User: How does a nanobody grip a site where strands mix greasy and charged side chains, and the surrounding loops carry acidic ones? That is the problem posed by this bacterial CENP-V/GFA domain-containing protein.

Target: MLKGSCACGQVRYEIKGQLSGPITYCHCWRCRKHSGSSFRTTAGLDAAALTFVAGEDLLRSWQSSPGVQRFFAGCCGSPIDKRDETDPDRLGFRLGTLDSDPSMKAGMHYHVGSKAPWVEITDGLPQEPDGIPFGQRD

Starting nanobody: EVQLQASGGGLVQPGGSLRLSCAASGISISRVVMSWYRQAPGKQREVVATITRSGSTGYQDSVEGRFTISRDMAKNTVYLQMNSLKPEDTAVYFCNAWVPTSTRRSYWGQGTQVTVSS

Reply: It has to cover nonpolar surface without stranding charges. At the start, the binder's CDR3 lies against the strands and a neighbouring loop, while CDR2 meets another loop around target E128. Numbering is sequential along each chain. All structures and binding effects here are computed, not measured, and may be mistaken.

User: Do P100W and S106K make this binder stickier?

Reply: No, it is predicted to be far less sticky. In CDR3, P100 rests against target Y110 and hydrogen-bonds to it through the backbone, while S106 grazes target S20, G21, P22 and R90. The variant has no reliable placement, so crowding by the larger side chains is only a guess.

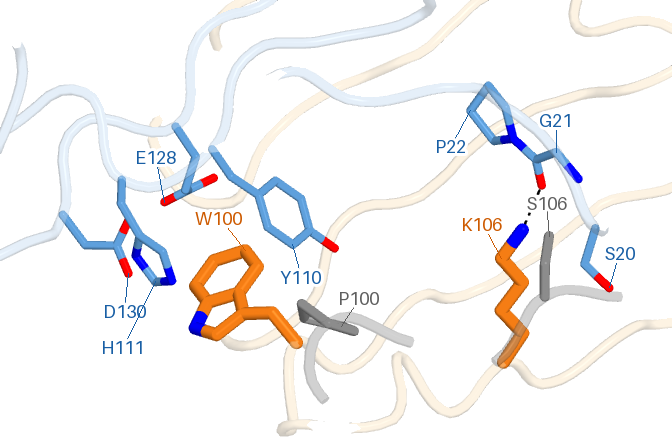
P100W and S106K near target P22, Y110 and E128, with old side chains gray, new ones orange and target residues blue. The close-ups each come from a single predicted structure, whose polar contacts are dashed; a bond that most other predictions lack is treated as absent in the text.

User: Would R53Q, S102M and R105H be preferred over the best design so far?

Reply: No, the starting design is predicted to bind better. Its R53, in CDR2, forms a salt bridge with target E128, S102 hydrogen-bonds to target D84, and R105 pairs with target D87. Weakening these polar links could explain the loss, though the variant's position is too uncertain to tell.

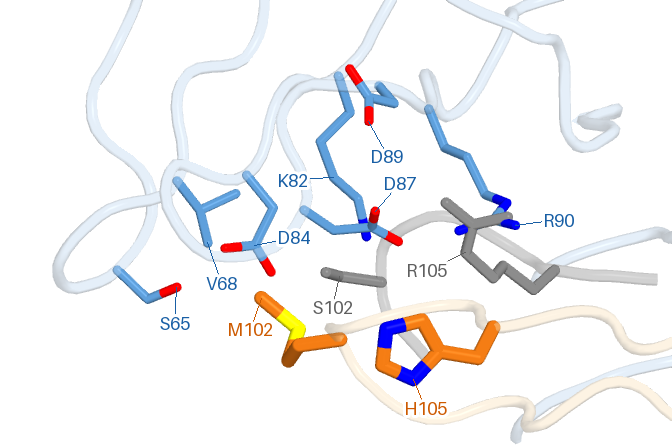
S102M and R105H near target D84, D87 and R90.

User: How would R53Y, W98Q and P100A change engagement with the target?

Reply: They weaken predicted engagement. Binder W98 covers target P22, T24, M108 and Y110, a largely nonpolar patch that glutamine probably suits poorly. But the R53 salt bridge and the P100 ring go too, and no dependable structure emerges to separate their effects.

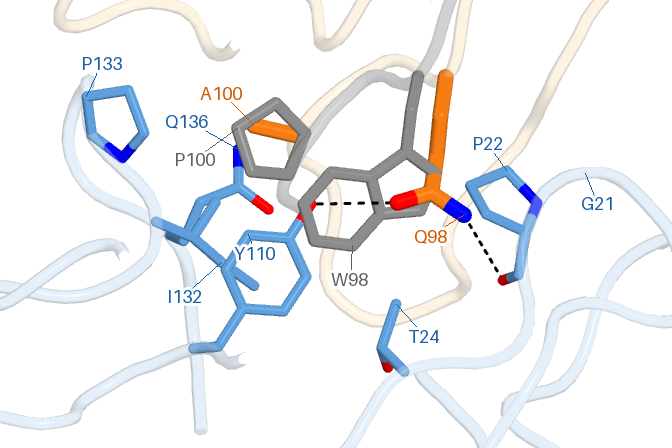
W98Q and P100A near target P22, T24 and Y110.

User: Give me a call on S102W with S106Y: keep, cut, or indifferent?

Reply: Cut; predicted binding worsens sharply. Large rings replace the serine that bonds to target D84 and the one skimming target S20 to P22. They may not fit, but the new contacts cannot be resolved.

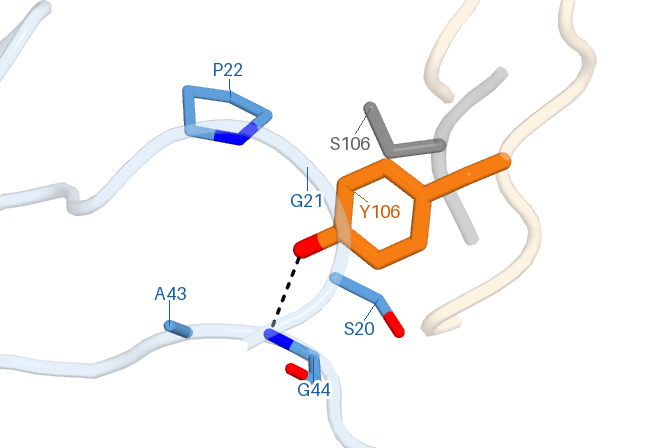
S106Y near target S20, G21 and P22.

User: Say we engineer in T103W and S106L. Gain, loss, or no real change?

Reply: A predicted loss. Binder T103 hydrogen-bonds to target D87 and nestles against it and R90. Tryptophan removes that hydroxyl and adds bulk, but with S106 also changed and no trustworthy placement, neither substitution can be singled out.

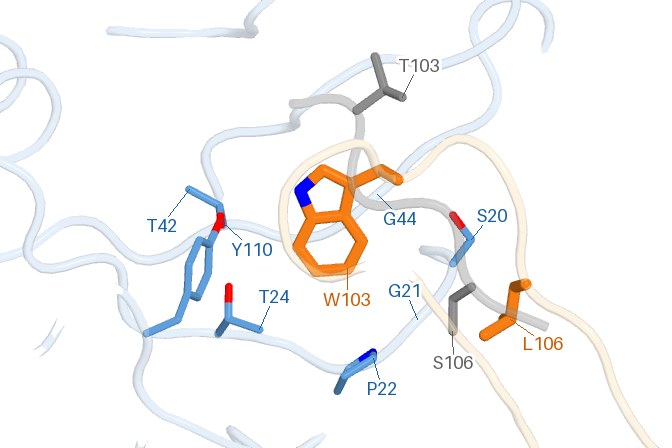
T103W and S106L near target S20, P22 and Y110.

User: Does W98F alone make the binder stickier?

Reply: No, it is modelled as about equally sticky. The smaller ring keeps target P22 and T24 but lets go of M108 and Y110, and binder R104 also leaves Y110. Tryptophan's full reach appears dispensable.

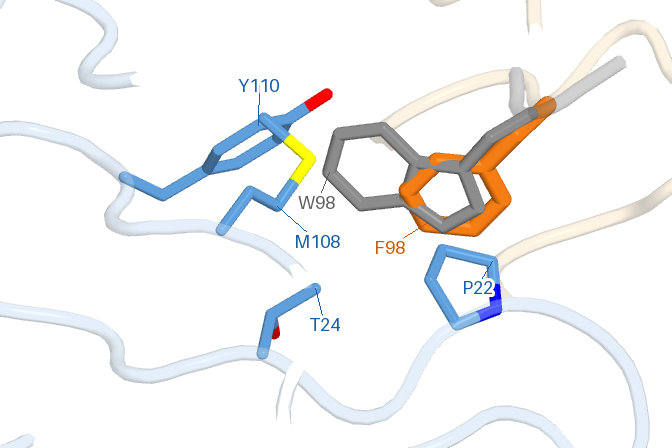
W98F beside target P22, T24, M108 and Y110.

User: Would S30R with T103S be preferred over the best design so far?

Reply: No; neither design is predicted to bind better. Position 30, in CDR1, makes no lasting contact either way. Binder S103 loses contact with target R90 but keeps the hydrogen bond to D87, suggesting that threonine's methyl adds little.

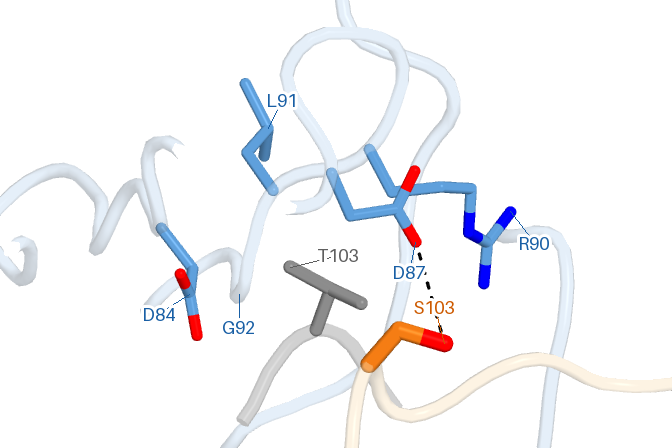
T103S beside target D87 and R90.

User: How would T52V change engagement?

Reply: It leaves predicted engagement about unchanged. In CDR2, T52 only brushes target Q127 and E128, whereas valine settles against E128. Meanwhile binder P100 loses its hold on target Y110 and binder R104 gains a hydrogen bond to it, so the changes may cancel.

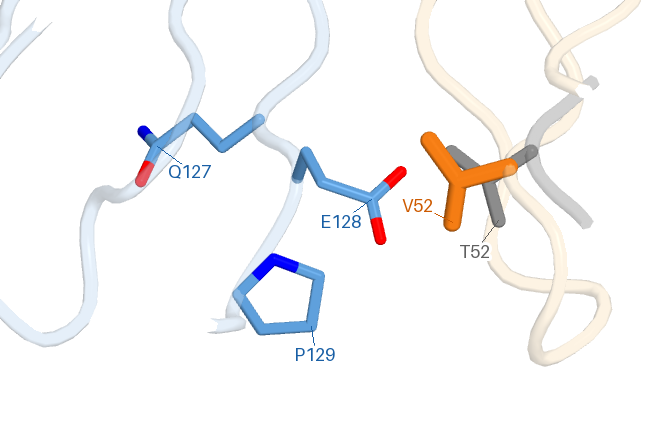
T52V beside target Q127, E128 and P129.

User: What is your call on R104F?

Reply: Keep; predicted binding improves, making this the best design so far. Binder R104 touches target A43 and Y110 but puts its positive charge near target K82. Phenylalanine retains those contacts and the backbone hydrogen bond to target R90, while fitting against T42, G44, K82 and G92. The gain likely comes from removing repulsion and laying a ring over the flat surface that glycines leave exposed.

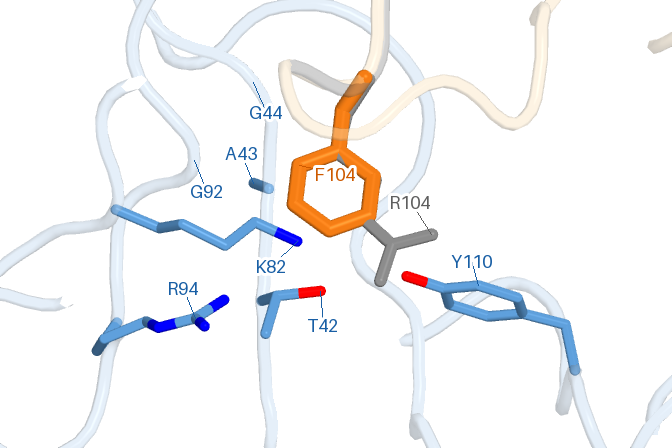
R104F among target T42, G44, K82, G92 and Y110.

User: Say we add W98F and P100L to that. Gain, loss, or no real change?

Reply: A predicted gain, and both are carried forward. With F104 present, binder P100 has no stable contact, whereas leucine reaches target M108, Y110 and E128. Binder F98 keeps target P22, T24 and M108, trading Y110 for G21. Leucine plausibly fills space beside the smaller ring. W98F was neutral earlier, but this trial does not isolate P100L.

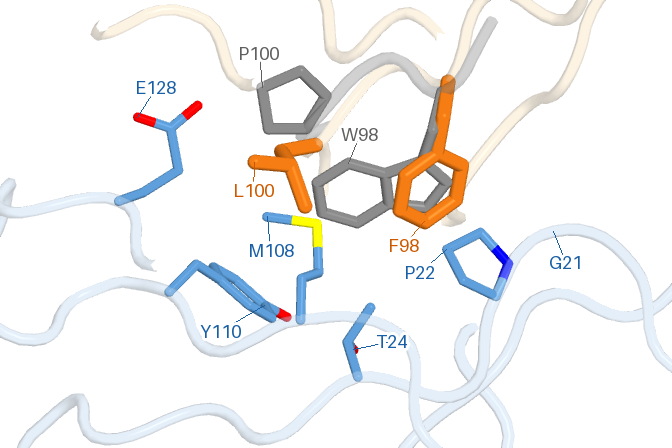
W98F and P100L beside target P22, M108 and Y110.

User: Do F98G, S102A and R105D make it stickier?

Reply: No, less sticky by prediction. Glycine gives up the ring's contacts. Binder A102 touches target V68 and D84 and gains a backbone bond to K82, but loses the hydrogen bond to D84. Binder D105 faces target D87 with like charge instead of a salt bridge. Some CDR2 contacts also slip, so several causes are plausible.

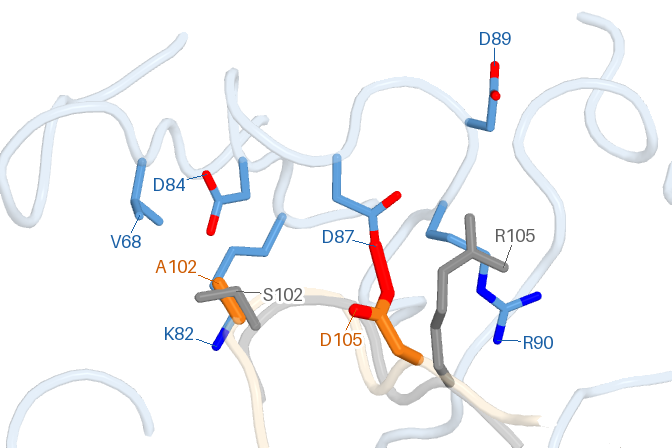
S102A and R105D near target K82, D84 and D87.

User: Would V33R, S54G and R105Q be preferred over the best design so far?

Reply: No, the existing design is predicted to bind far better. Its V33, in CDR1, leans on target M108, S54 hydrogen-bonds to target E128 and touches P129, and R105 pairs with target D87. Putting a charge against methionine while removing side-chain bonds could be costly, but the variant lacks a convincing bound position.

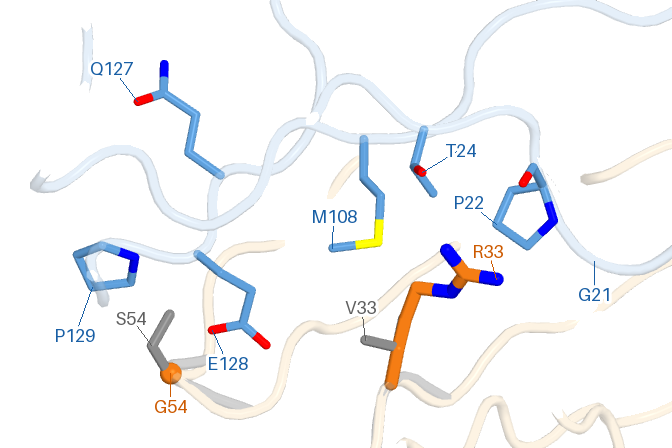
V33R and S54G near target M108, E128 and P129, with the variant laid onto the earlier design's pose.

User: How would T52E, R53H and F104Y change engagement?

Reply: They leave it roughly unchanged in the predictions. Binder E52 loosens from target P126 and E128, and H53 loses arginine's salt bridges to target E128 and D130. Binder Y104 still covers target T42, G92 and Y110, though its backbone bond to R90 goes. New contacts from binder framework Q44 to target D101, M104 and K105 may compensate, but the contacts do not clearly explain the tie.

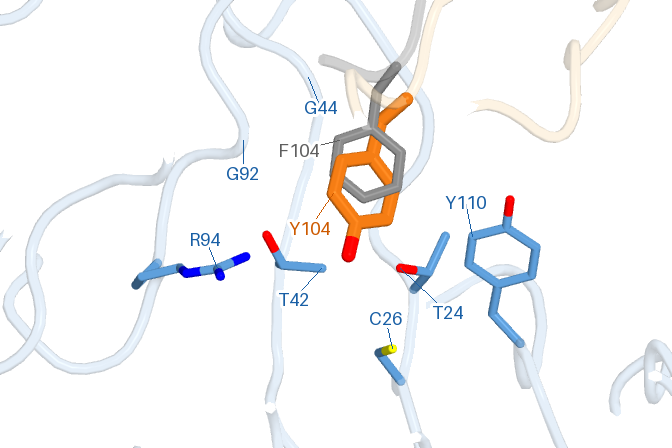
F104Y beside target T42, G92 and Y110.

User: Keep, cut, or indifferent on L100Y with R105W?

Reply: Cut; modelled binding worsens. Binder Y100 gains a hydrogen bond to target E128 but leaves M108. Binder W105 spreads over target S20, G44, L45, D46 and R90, giving up the D87 salt bridge. The framework gains contacts while CDR2 loses some, including its salt bridge to target D130. The new contacts apparently fail to repay those lost.

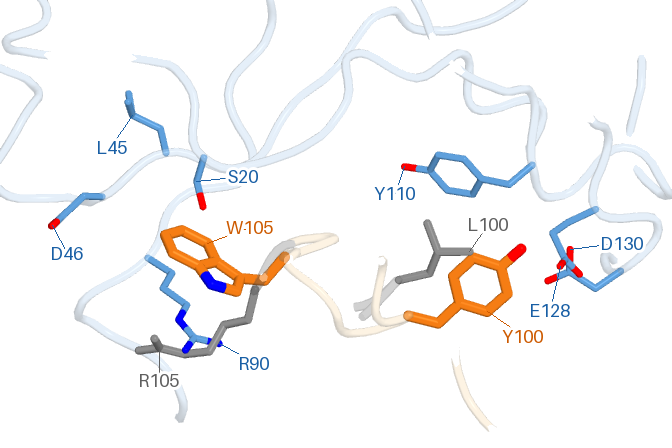
R105W and L100Y near target D46, R90, Y110 and E128.

User: Say we introduce T52V, R53K and S106L. What happens to binding?

Reply: A predicted gain, and all three stay. Binder V52 adds target M108 to threonine's contacts with P126 and E128. Binder K53 loses the salt bridges but still lies along target E128, bonded through the backbone. Binder L106 rests on target S20 and G21, where serine only skimmed G21. Better nonpolar coverage may be responsible, but no substitution earns sole credit: on the starting design, T52V was neutral and S106L belonged to a losing pair.

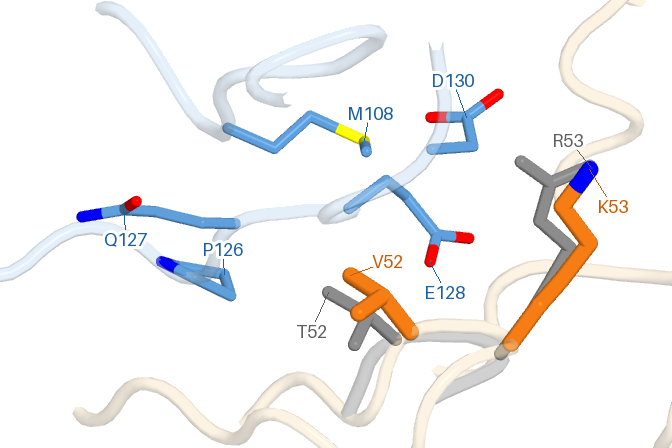
T52V and R53K beside target M108, P126 and E128.

User: Does S30R make that design stickier?

Reply: No, predicted stickiness is about the same. Neither serine nor arginine holds a contact from this CDR1 position, so S30 stays.

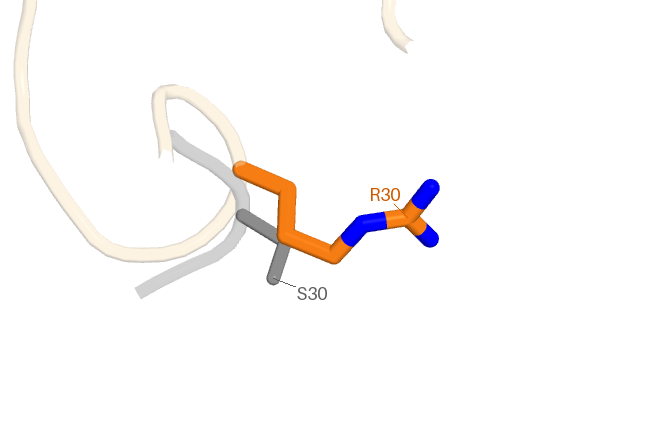
S30R, with no target residue close enough to be drawn.

User: Which design is best overall, and what does this target want?

Reply: The best carries T52V, R53K, W98F, P100L, R104F and S106L. It is predicted to bind far better than the start, with moderate confidence in its interface.

Final nanobody: EVQLQASGGGLVQPGGSLRLSCAASGISISRVVMSWYRQAPGKQREVVATIVKSGSTGYQDSVEGRFTISRDMAKNTVYLQMNSLKPEDTAVYFCNAFVLTSTFRLYWGQGTQVTVSS

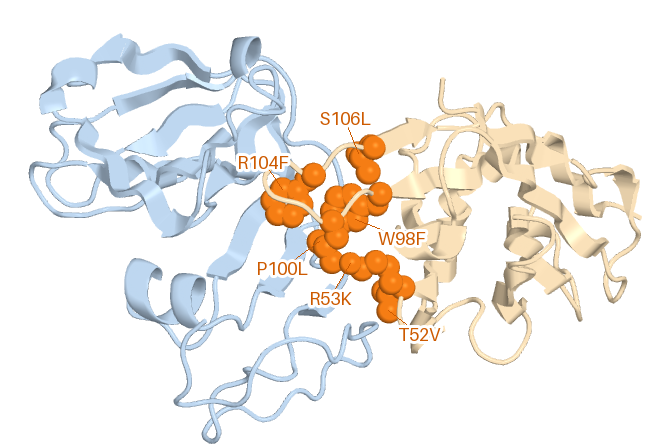
The whole final complex, target pale blue and binder pale orange, with side chains that differ from the start as orange spheres.

The predictions favor a nonpolar centre built mainly by CDR3. The clearest preference is an uncharged aromatic at binder position 104, over target T42, G44, G92 and Y110. They also favor a ring at 98 against target P22 and T24, and moderate aliphatic side chains around it: binder V33, V52 and L100 by target M108, and L106 by target S20 and G21.

At the edges, the favored designs keep small hydroxyl side chains at binder 102 and 103 for target D84 and D87, and arginine at 105 for D87. Binder positions 53, 54 and 56 hold target Q127 to P129 largely through hydrogen bonds involving backbone atoms, with no apparent need for a salt bridge.

The predictions argue against positive charge at binder 104, near target K82. More tentatively, since these substitutions came in groups, they disfavor charge at binder 33, removing the ring at 98, replacing R105, and large aromatics at 100, 102, 103 or 106.